Mutating a minibinder against a putative Sporocytophaga thioesterase

The target was a putative thioesterase from Sporocytophaga, possibly a single domain of the full protein. Its binding site comprised β-strands flanked by helices and loops, with several aromatic side chains. Every structure and every effect on binding described here came from computation, not from experiment.

Target sequence: MGHLNNSRYIDYIINAREDHLDQYYNLKLSDFIAAGYCWVVTNHEIYYIKPSLYNEKVKIQTSVIEVDNSSLLVEGLMMSEDESQFKSLLWTKYFYVNVKTGKRENHAPEQMDFFNSLKNEHLSNYKESRNRLKTILDLQKR

The starting binder had 64 residues: SEEEEEEEISIEAELLLKGMSKEQAISFALFLLDLLQTSGGGASKRAKKLAKAFIKQVKEKYSN

Co-folded model of the target and the binder:
């Protein structure tokens, strides 16, 4: 349900981003189709910790767990707006792909620099998402 | 000062953009927008400001 694959990634871009992007940044769908690279999701690991109320505002803290020449592992931590409650934990693995060739592509050096600036080196020590979850659950009990 | 930080970030975003081809820049901007669209606070506020500046510059340079 919350997992994306290549075909659903395109559907997600078209349906969700068209409205949001047009309003916020005035980017057109044709700009997306002309882009020759994409980050393709290969897997998600999601844990639901506490339910969100229907209209509850939430924050998502995004961090890079690991980045390699052609891959990226990202954490999304959903929290209550005041950050007092953890709602969900999501780890997403991406490969950077040249759309024309269908092959993995190396990140540009500038892209690597940016992903490293989002990297939380403490998070890379967990190795697996379930180890990260254990720490989050311990913090939630406090 | 905030004006000096904002100018430094804008210059840094320009350097990121100049280091990429059009296709790389558009793909990266779309990915960053998706990645950061709902993000509140966080460990790297400067990185978020840089991403927003980069996205804006991509829009300005390549938007029809």

Helix 2 of the binder lay across the site, with Phe28 and Phe31 against target Trp39 and Phe115, while helix 3 reached target Tyr25 and Phe114. All mutations were in the binder. Each mutant was made from, and compared with, the best design so far, called the parent.

1. Phe28→Pro with Leu33→Phe was predicted to be strongly deleterious. In helix 2 of the parent, Phe28 lay against target Trp39, Gln111, Phe114 and Phe115, and Leu33 against target Leu21 and Tyr25. The mutant could not be placed reliably. Proline removes the aromatic ring and interrupts helical hydrogen bonding, making it the likelier culprit, although neither mutation was tested alone.

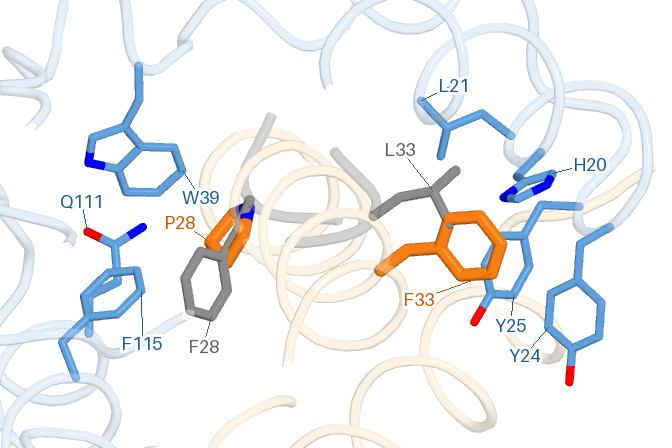
Phe28→Pro and Leu33→Phe, with old side chains in gray, new ones in orange and target residues, including Leu21, Tyr25, Trp39 and Phe115, in blue. Each close-up shows one of several predicted models, with close polar atoms joined by dashes; some don't hold up in repeat predictions, and the text doesn't count them.

2. Ser27→Lys with Leu30→Lys gave a large predicted loss. In helix 2, Ser27 had hydrogen-bonded to the backbone of target Tyr37, and Leu30 had rested on target Phe32. No dependable binding mode emerged. Long, charged side chains plausibly suited neither a close backbone contact nor a hydrophobic one.

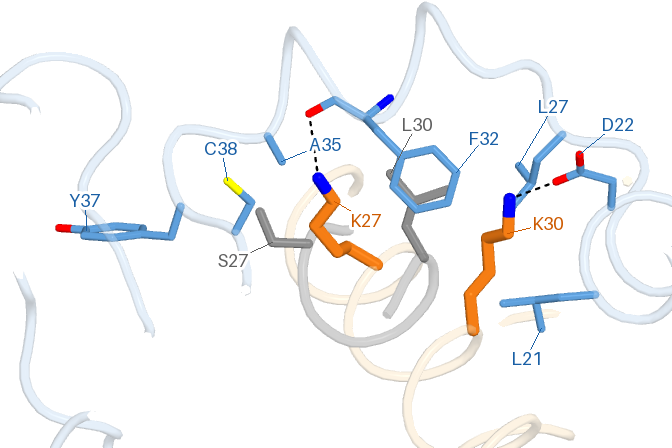
Ser27→Lys and Leu30→Lys with target Phe32, Ala35 and Tyr37.

3. The mutant carrying Gln24→Phe and Phe31→Gln was far less likely to bind, by the model. Its position on the target was unresolved. Gln24 had touched target Tyr37, while Phe31 had nestled among target Trp39, Leu72, Tyr94 and Phe115. A polar amide is probably a poor substitute in that hydrophobic pocket, though added bulk at position 24 may also have mattered.

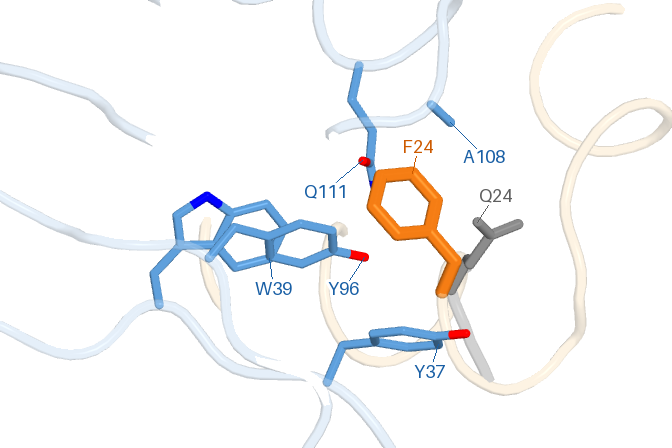
Gln24→Phe, overlaid on the parent's pose, with target Tyr37, Tyr96 and Gln111.

4. Met20→Thr with Glu23→Leu was predicted to destabilize the complex greatly. Thr20, in the loop before helix 2, kept the contact with target Gln111. Leu23 lay against target Gly36 and Tyr37 but could not form the glutamate's salt bridge to target Lys100, and binder Ile26 lost touch with target Ala35. These changes did not establish which mutation was responsible.

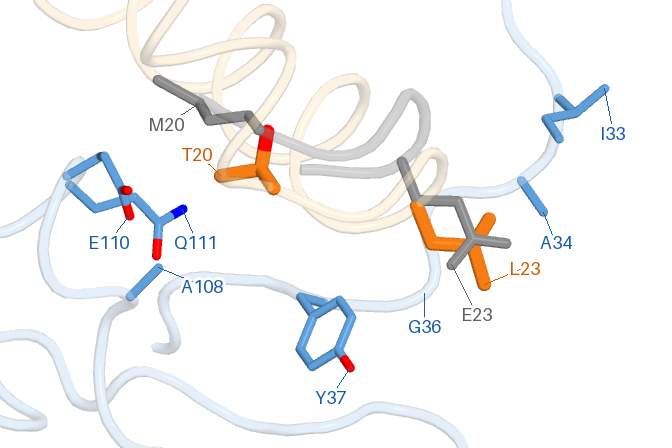
Met20→Thr and Glu23→Leu with target Gly36, Tyr37 and Gln111.

5. Gln24→Leu with Ile26→Trp was expected to make a much weaker binder. These helix 2 residues had contacted target Tyr37 and Ala35, respectively, and the model found no convincing arrangement without them. Tryptophan may have been too large, or the polar group of Gln24, now replaced in two deleterious mutants, may have been useful.

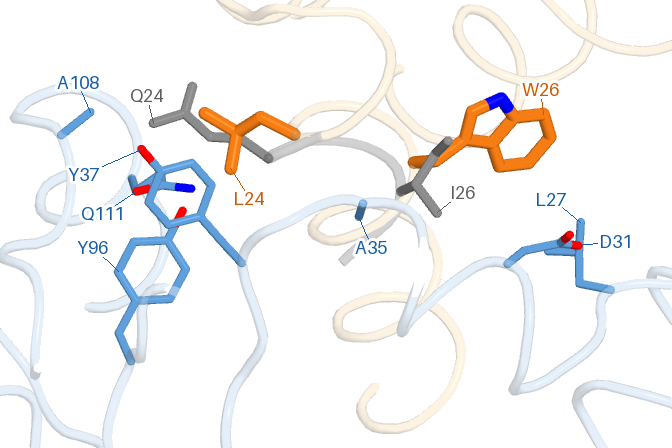
Gln24→Leu and Ile26→Trp with target Ala35 and Tyr37.

6. A large predicted loss followed Leu16→Val with Glu23→Lys. Val16, in helix 1, still met target Glu110 and also touched target Phe114. Lys23 traded contact with target Tyr37 for Ala35 and put a positive charge near target Lys100, so repulsion was a plausible cause. Binder Lys59 also lost its hydrogen bond to the backbone of target Tyr25.

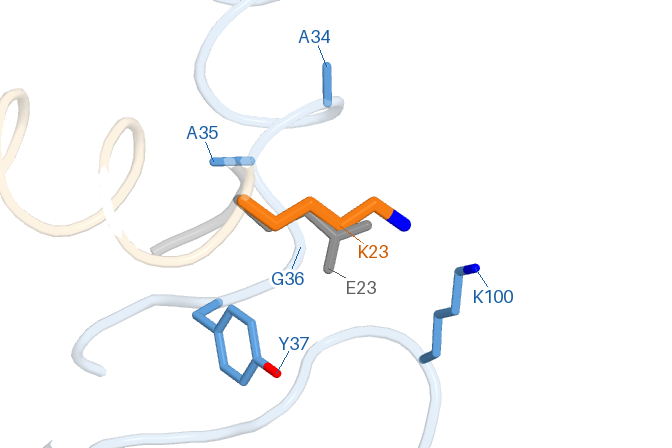
Glu23→Lys with target Ala35, Tyr37 and Lys100.

7. Glu23→Ala with Ala51→Val was predicted to be neutral, and the parent was retained. Ala23 still touched target Tyr37, Val51 in helix 3 still touched target Phe114, and binder Gly40 gained a backbone hydrogen bond to target Ile60. The salt bridge to target Lys100 thus appeared dispensable, unless the other changes compensated. Its absence alone was unlikely to explain mutants 4 and 6.

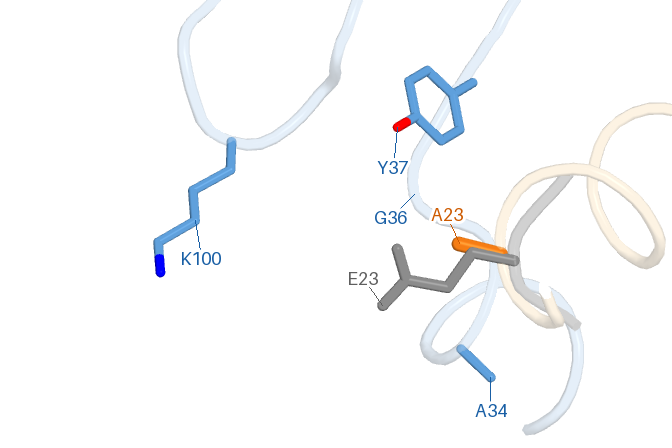
Glu23→Ala with target Tyr37 and Lys100.

8. Ala43→Val with Lys52→Arg was predicted to be beneficial. In helix 3, Lys52 had only grazed target Tyr25, whereas Arg52 hydrogen-bonded to it and lay against both it and target Tyr24. The flat guanidinium group suits aromatic neighbors, which may explain the gain. Val43, in the loop after helix 2, brushed target Thr62 and Leu118, where alanine had made no lasting contact. This mutant became the parent.

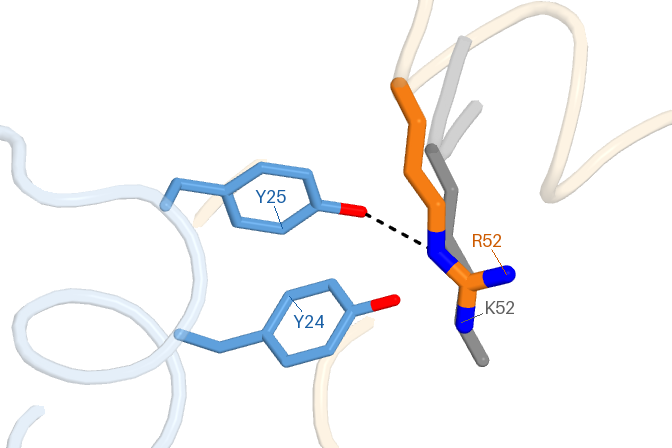
Lys52→Arg with target Tyr24 and Tyr25.

9. Asp34→His with Gln37→Asn brought no appreciable predicted change and was not adopted. In helix 2, Asp34 had sat near the like charge of target Glu18; His34 hydrogen-bonded to that residue and to target Tyr94. The shorter Asn37 kept a hydrogen bond to the backbone of target Arg17 but lost the one to target Leu21, and binder Arg52 left target Tyr24. Gains and losses may have cancelled.

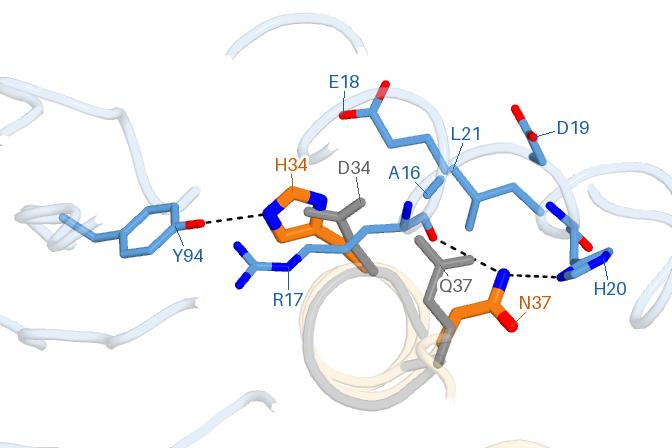
Asp34→His and Gln37→Asn with target Arg17, Glu18, Leu21 and Tyr94.

10. With Leu35→Asn and Ser63→Ala, binding was much less likely, by the model. Asn35 hydrogen-bonded to target Tyr94 but gave up the leucine's packing against target Thr62 and Val74, and contacts with target His20, Tyr24 and Phe114 lapsed elsewhere. Since position 63, near the binder's end, only skimmed the target, the loss of hydrophobic packing in helix 2 was the likelier explanation.

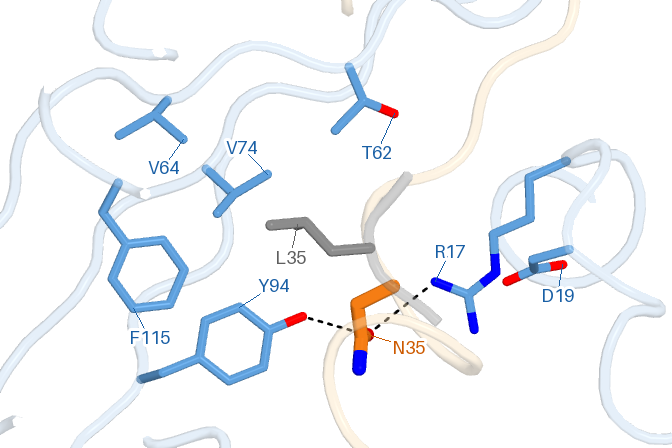
Leu35→Asn with target Thr62, Val74 and Tyr94.

11. Phe31→Tyr with Leu50→Ala was predicted to be severely deleterious. No trustworthy complex was obtained. Tyrosine may have forced a hydroxyl into the hydrophobic pocket by target Trp39 and Leu72, consistent with the result for polar glutamine in mutant 3. Alanine also shortened the helix 3 side chain that had covered target Phe114, so either mutation could have been responsible.

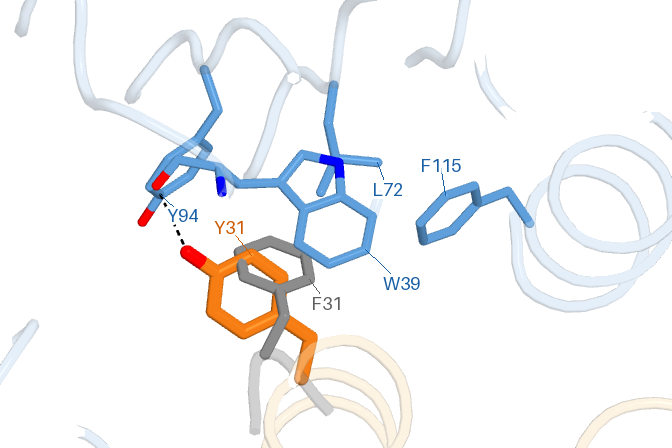
Phe31→Tyr with target Trp39, Leu72, Tyr94 and Phe115.

12. Met20→Ile with Ala51→Ser produced a predicted loss, though a more moderate one. Ile20 kept contact with target Glu110 but no longer reached target Gln111. Ser51 stayed against target Phe114, which binder Leu16 now touched too. The branched isoleucine may have fitted less well than flexible methionine, or a hydroxyl may have suited the aromatic ring less well than alanine or valine.

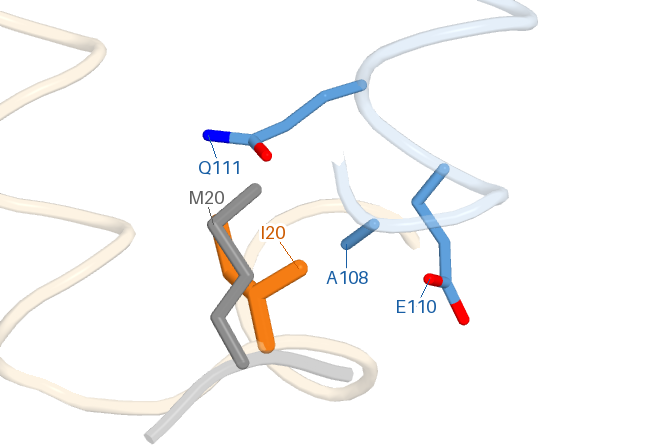
Met20→Ile with target Glu110 and Gln111.

13. Leu16→Ile with Leu32→Val was expected to yield a far weaker binder. The mutated residues kept their partners, target Glu110 and Phe114, respectively, although binder Glu23 lost target Gly36 and binder Arg52 lost target Tyr24. The contacts did little to explain so large an effect. Both new residues are β-branched and favor helices less than leucine, a possible factor shared with Val16 in mutant 6.

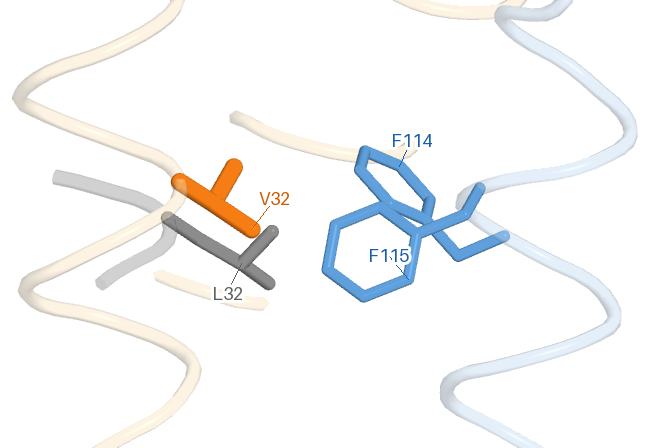
Leu32→Val with target Phe114 and Phe115.

14. Gln37→Asn with Leu50→Phe was predicted to be highly destabilizing to the complex. The model could not settle on a placement. Gln37 had bonded to the backbone of target Arg17 and Leu21, but asparagine had been tolerated in mutant 9, albeit alongside His34. Suspicion therefore fell on Phe50, which may have crowded target Phe114 or the binder's own core.

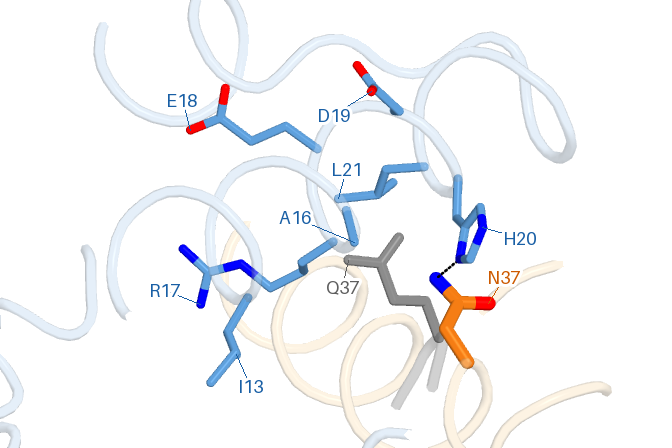
Gln37→Asn with target Arg17, His20 and Leu21.

15. Gly40→Leu with Gly41→Gln gave a predicted gain. These loop glycines had made only glancing contact with the target strand containing Ile60 and Gln61. Now the binder shifted: Leu40 packed against target Thr62, Gln41 packed against target Gln61, and the backbones of binder Ser39 and Gln41 hydrogen-bonded to that of Thr62. A less flexible loop probably paired more readily with the strand.

Binder Leu16 also gained target Phe114, whereas binder Leu35 left target Val74, Gln37 left target His20, and Arg52 lost its hydrogen bond to target Tyr25. This mutant became the parent.

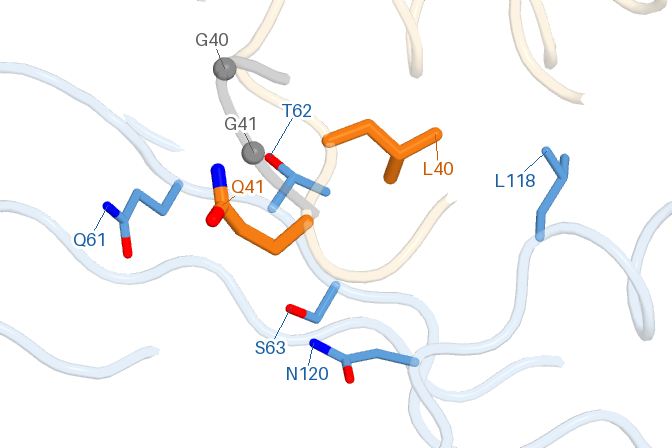
Gly40→Leu and Gly41→Gln with target Gln61, Thr62 and Ser63.

16. The reversions Leu40→Gly and Val43→Ala were predicted to be strongly deleterious. Gly40 scarcely reached target Gln61, and Ala43 only brushed target Leu118, against which valine had packed. Binder Leu35 regained target Val74, but the loop's backbone hydrogen bonds to target Thr62 vanished even though Gln41 remained. Leu40, Val43 or both evidently helped hold the loop against the strand.

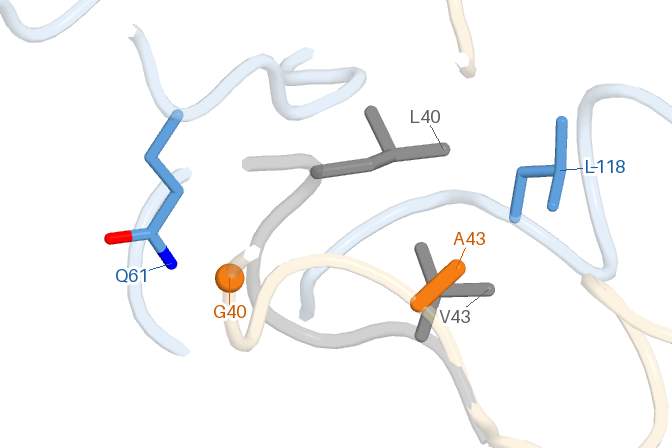
Leu40→Gly and Val43→Ala with target Gln61 and Leu118, the parent overlaid on the mutant's pose.

17. Gly19→Asn with Ser27→Tyr left the binder much less likely to bind, by the model. Position 19, ending helix 1, remained marginal to target Glu110. Tyr27 exchanged the serine's hydrogen bonds to the backbone of target Ala35 and Tyr37 for one to target Trp39, and packed against target Phe32, Cys38 and Trp39. The binder moved, gaining contacts through Ile26 and Leu30 but losing some through Met20 and Glu23. Like lysine, tyrosine was probably too large here.

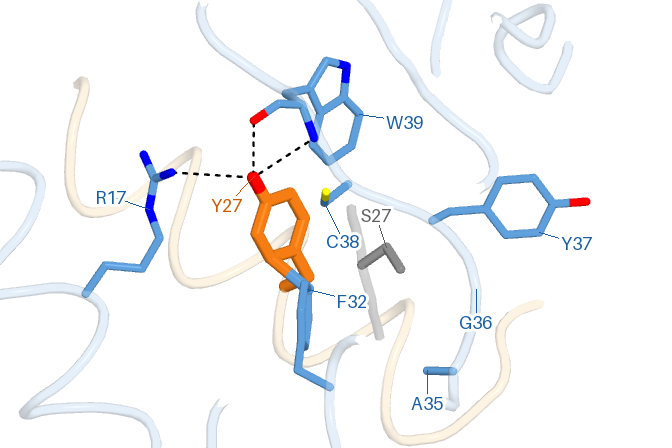
Ser27→Tyr with target Phe32, Tyr37, Cys38 and Trp39.

18. Phe31→Tyr with Leu50→Ala, repeated in the current parent, again gave a large predicted loss. The binding mode was once more undetermined. The remodelled loop apparently could not make up for disturbing the pocket around binder Phe31, the packing on target Phe114, or both.

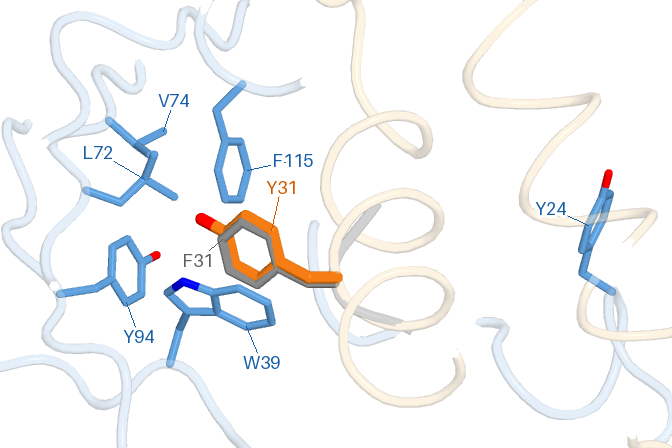
Phe31→Tyr with target Trp39, Leu72, Val74, Tyr94 and Phe115.

The best design was mutant 15, which carried Gly40→Leu, Gly41→Gln, Ala43→Val and Lys52→Arg. It was expected to be a stronger binder than the starting design, and its interface was modelled with confidence.

Final sequence: SEEEEEEEISIEAELLLKGMSKEQAISFALFLLDLLQTSLQGVSKRAKKLARAFIKQVKEKYSN

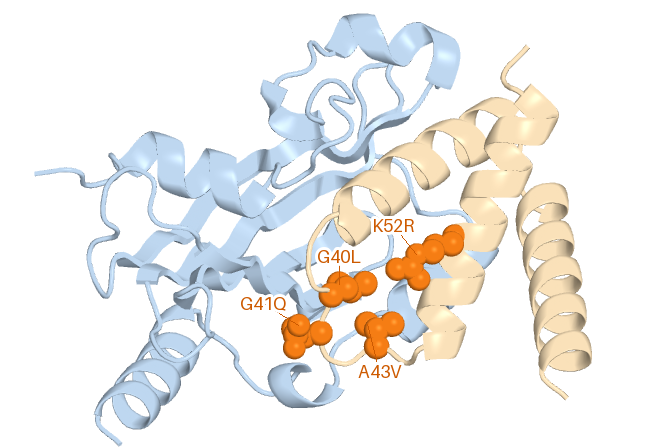
The final complex, with the target in pale blue, the binder in pale orange and the mutated side chains as orange spheres.

Because all mutations came in pairs, preferences at single positions remained inferences. The predictions favored a hydrophobic center, with binder Phe28 and Phe31 against target Trp39 and Phe115, and Leu32, Leu50 and a small nonpolar residue at position 51 around target Phe114. Beside it, they favored a small hydrogen-bonding serine at position 27, facing the backbone of target Ala35 and Tyr37, and retention of Leu16, Met20, Gln24 and Leu35.

The predictions also favored a binder loop paired with target Ile60 to Thr62, supported by Leu40, Gln41 and Val43. Arg52 accompanied a predicted gain, but its contacts did not persist in the final interface, and the Glu23 salt bridge appeared optional. They argued against proline in helix 2, polar groups at positions 31 and 35, bulk at 27, positive charge near target Lys100, β-branched replacements for the helical leucines, and a return to glycine at position 40.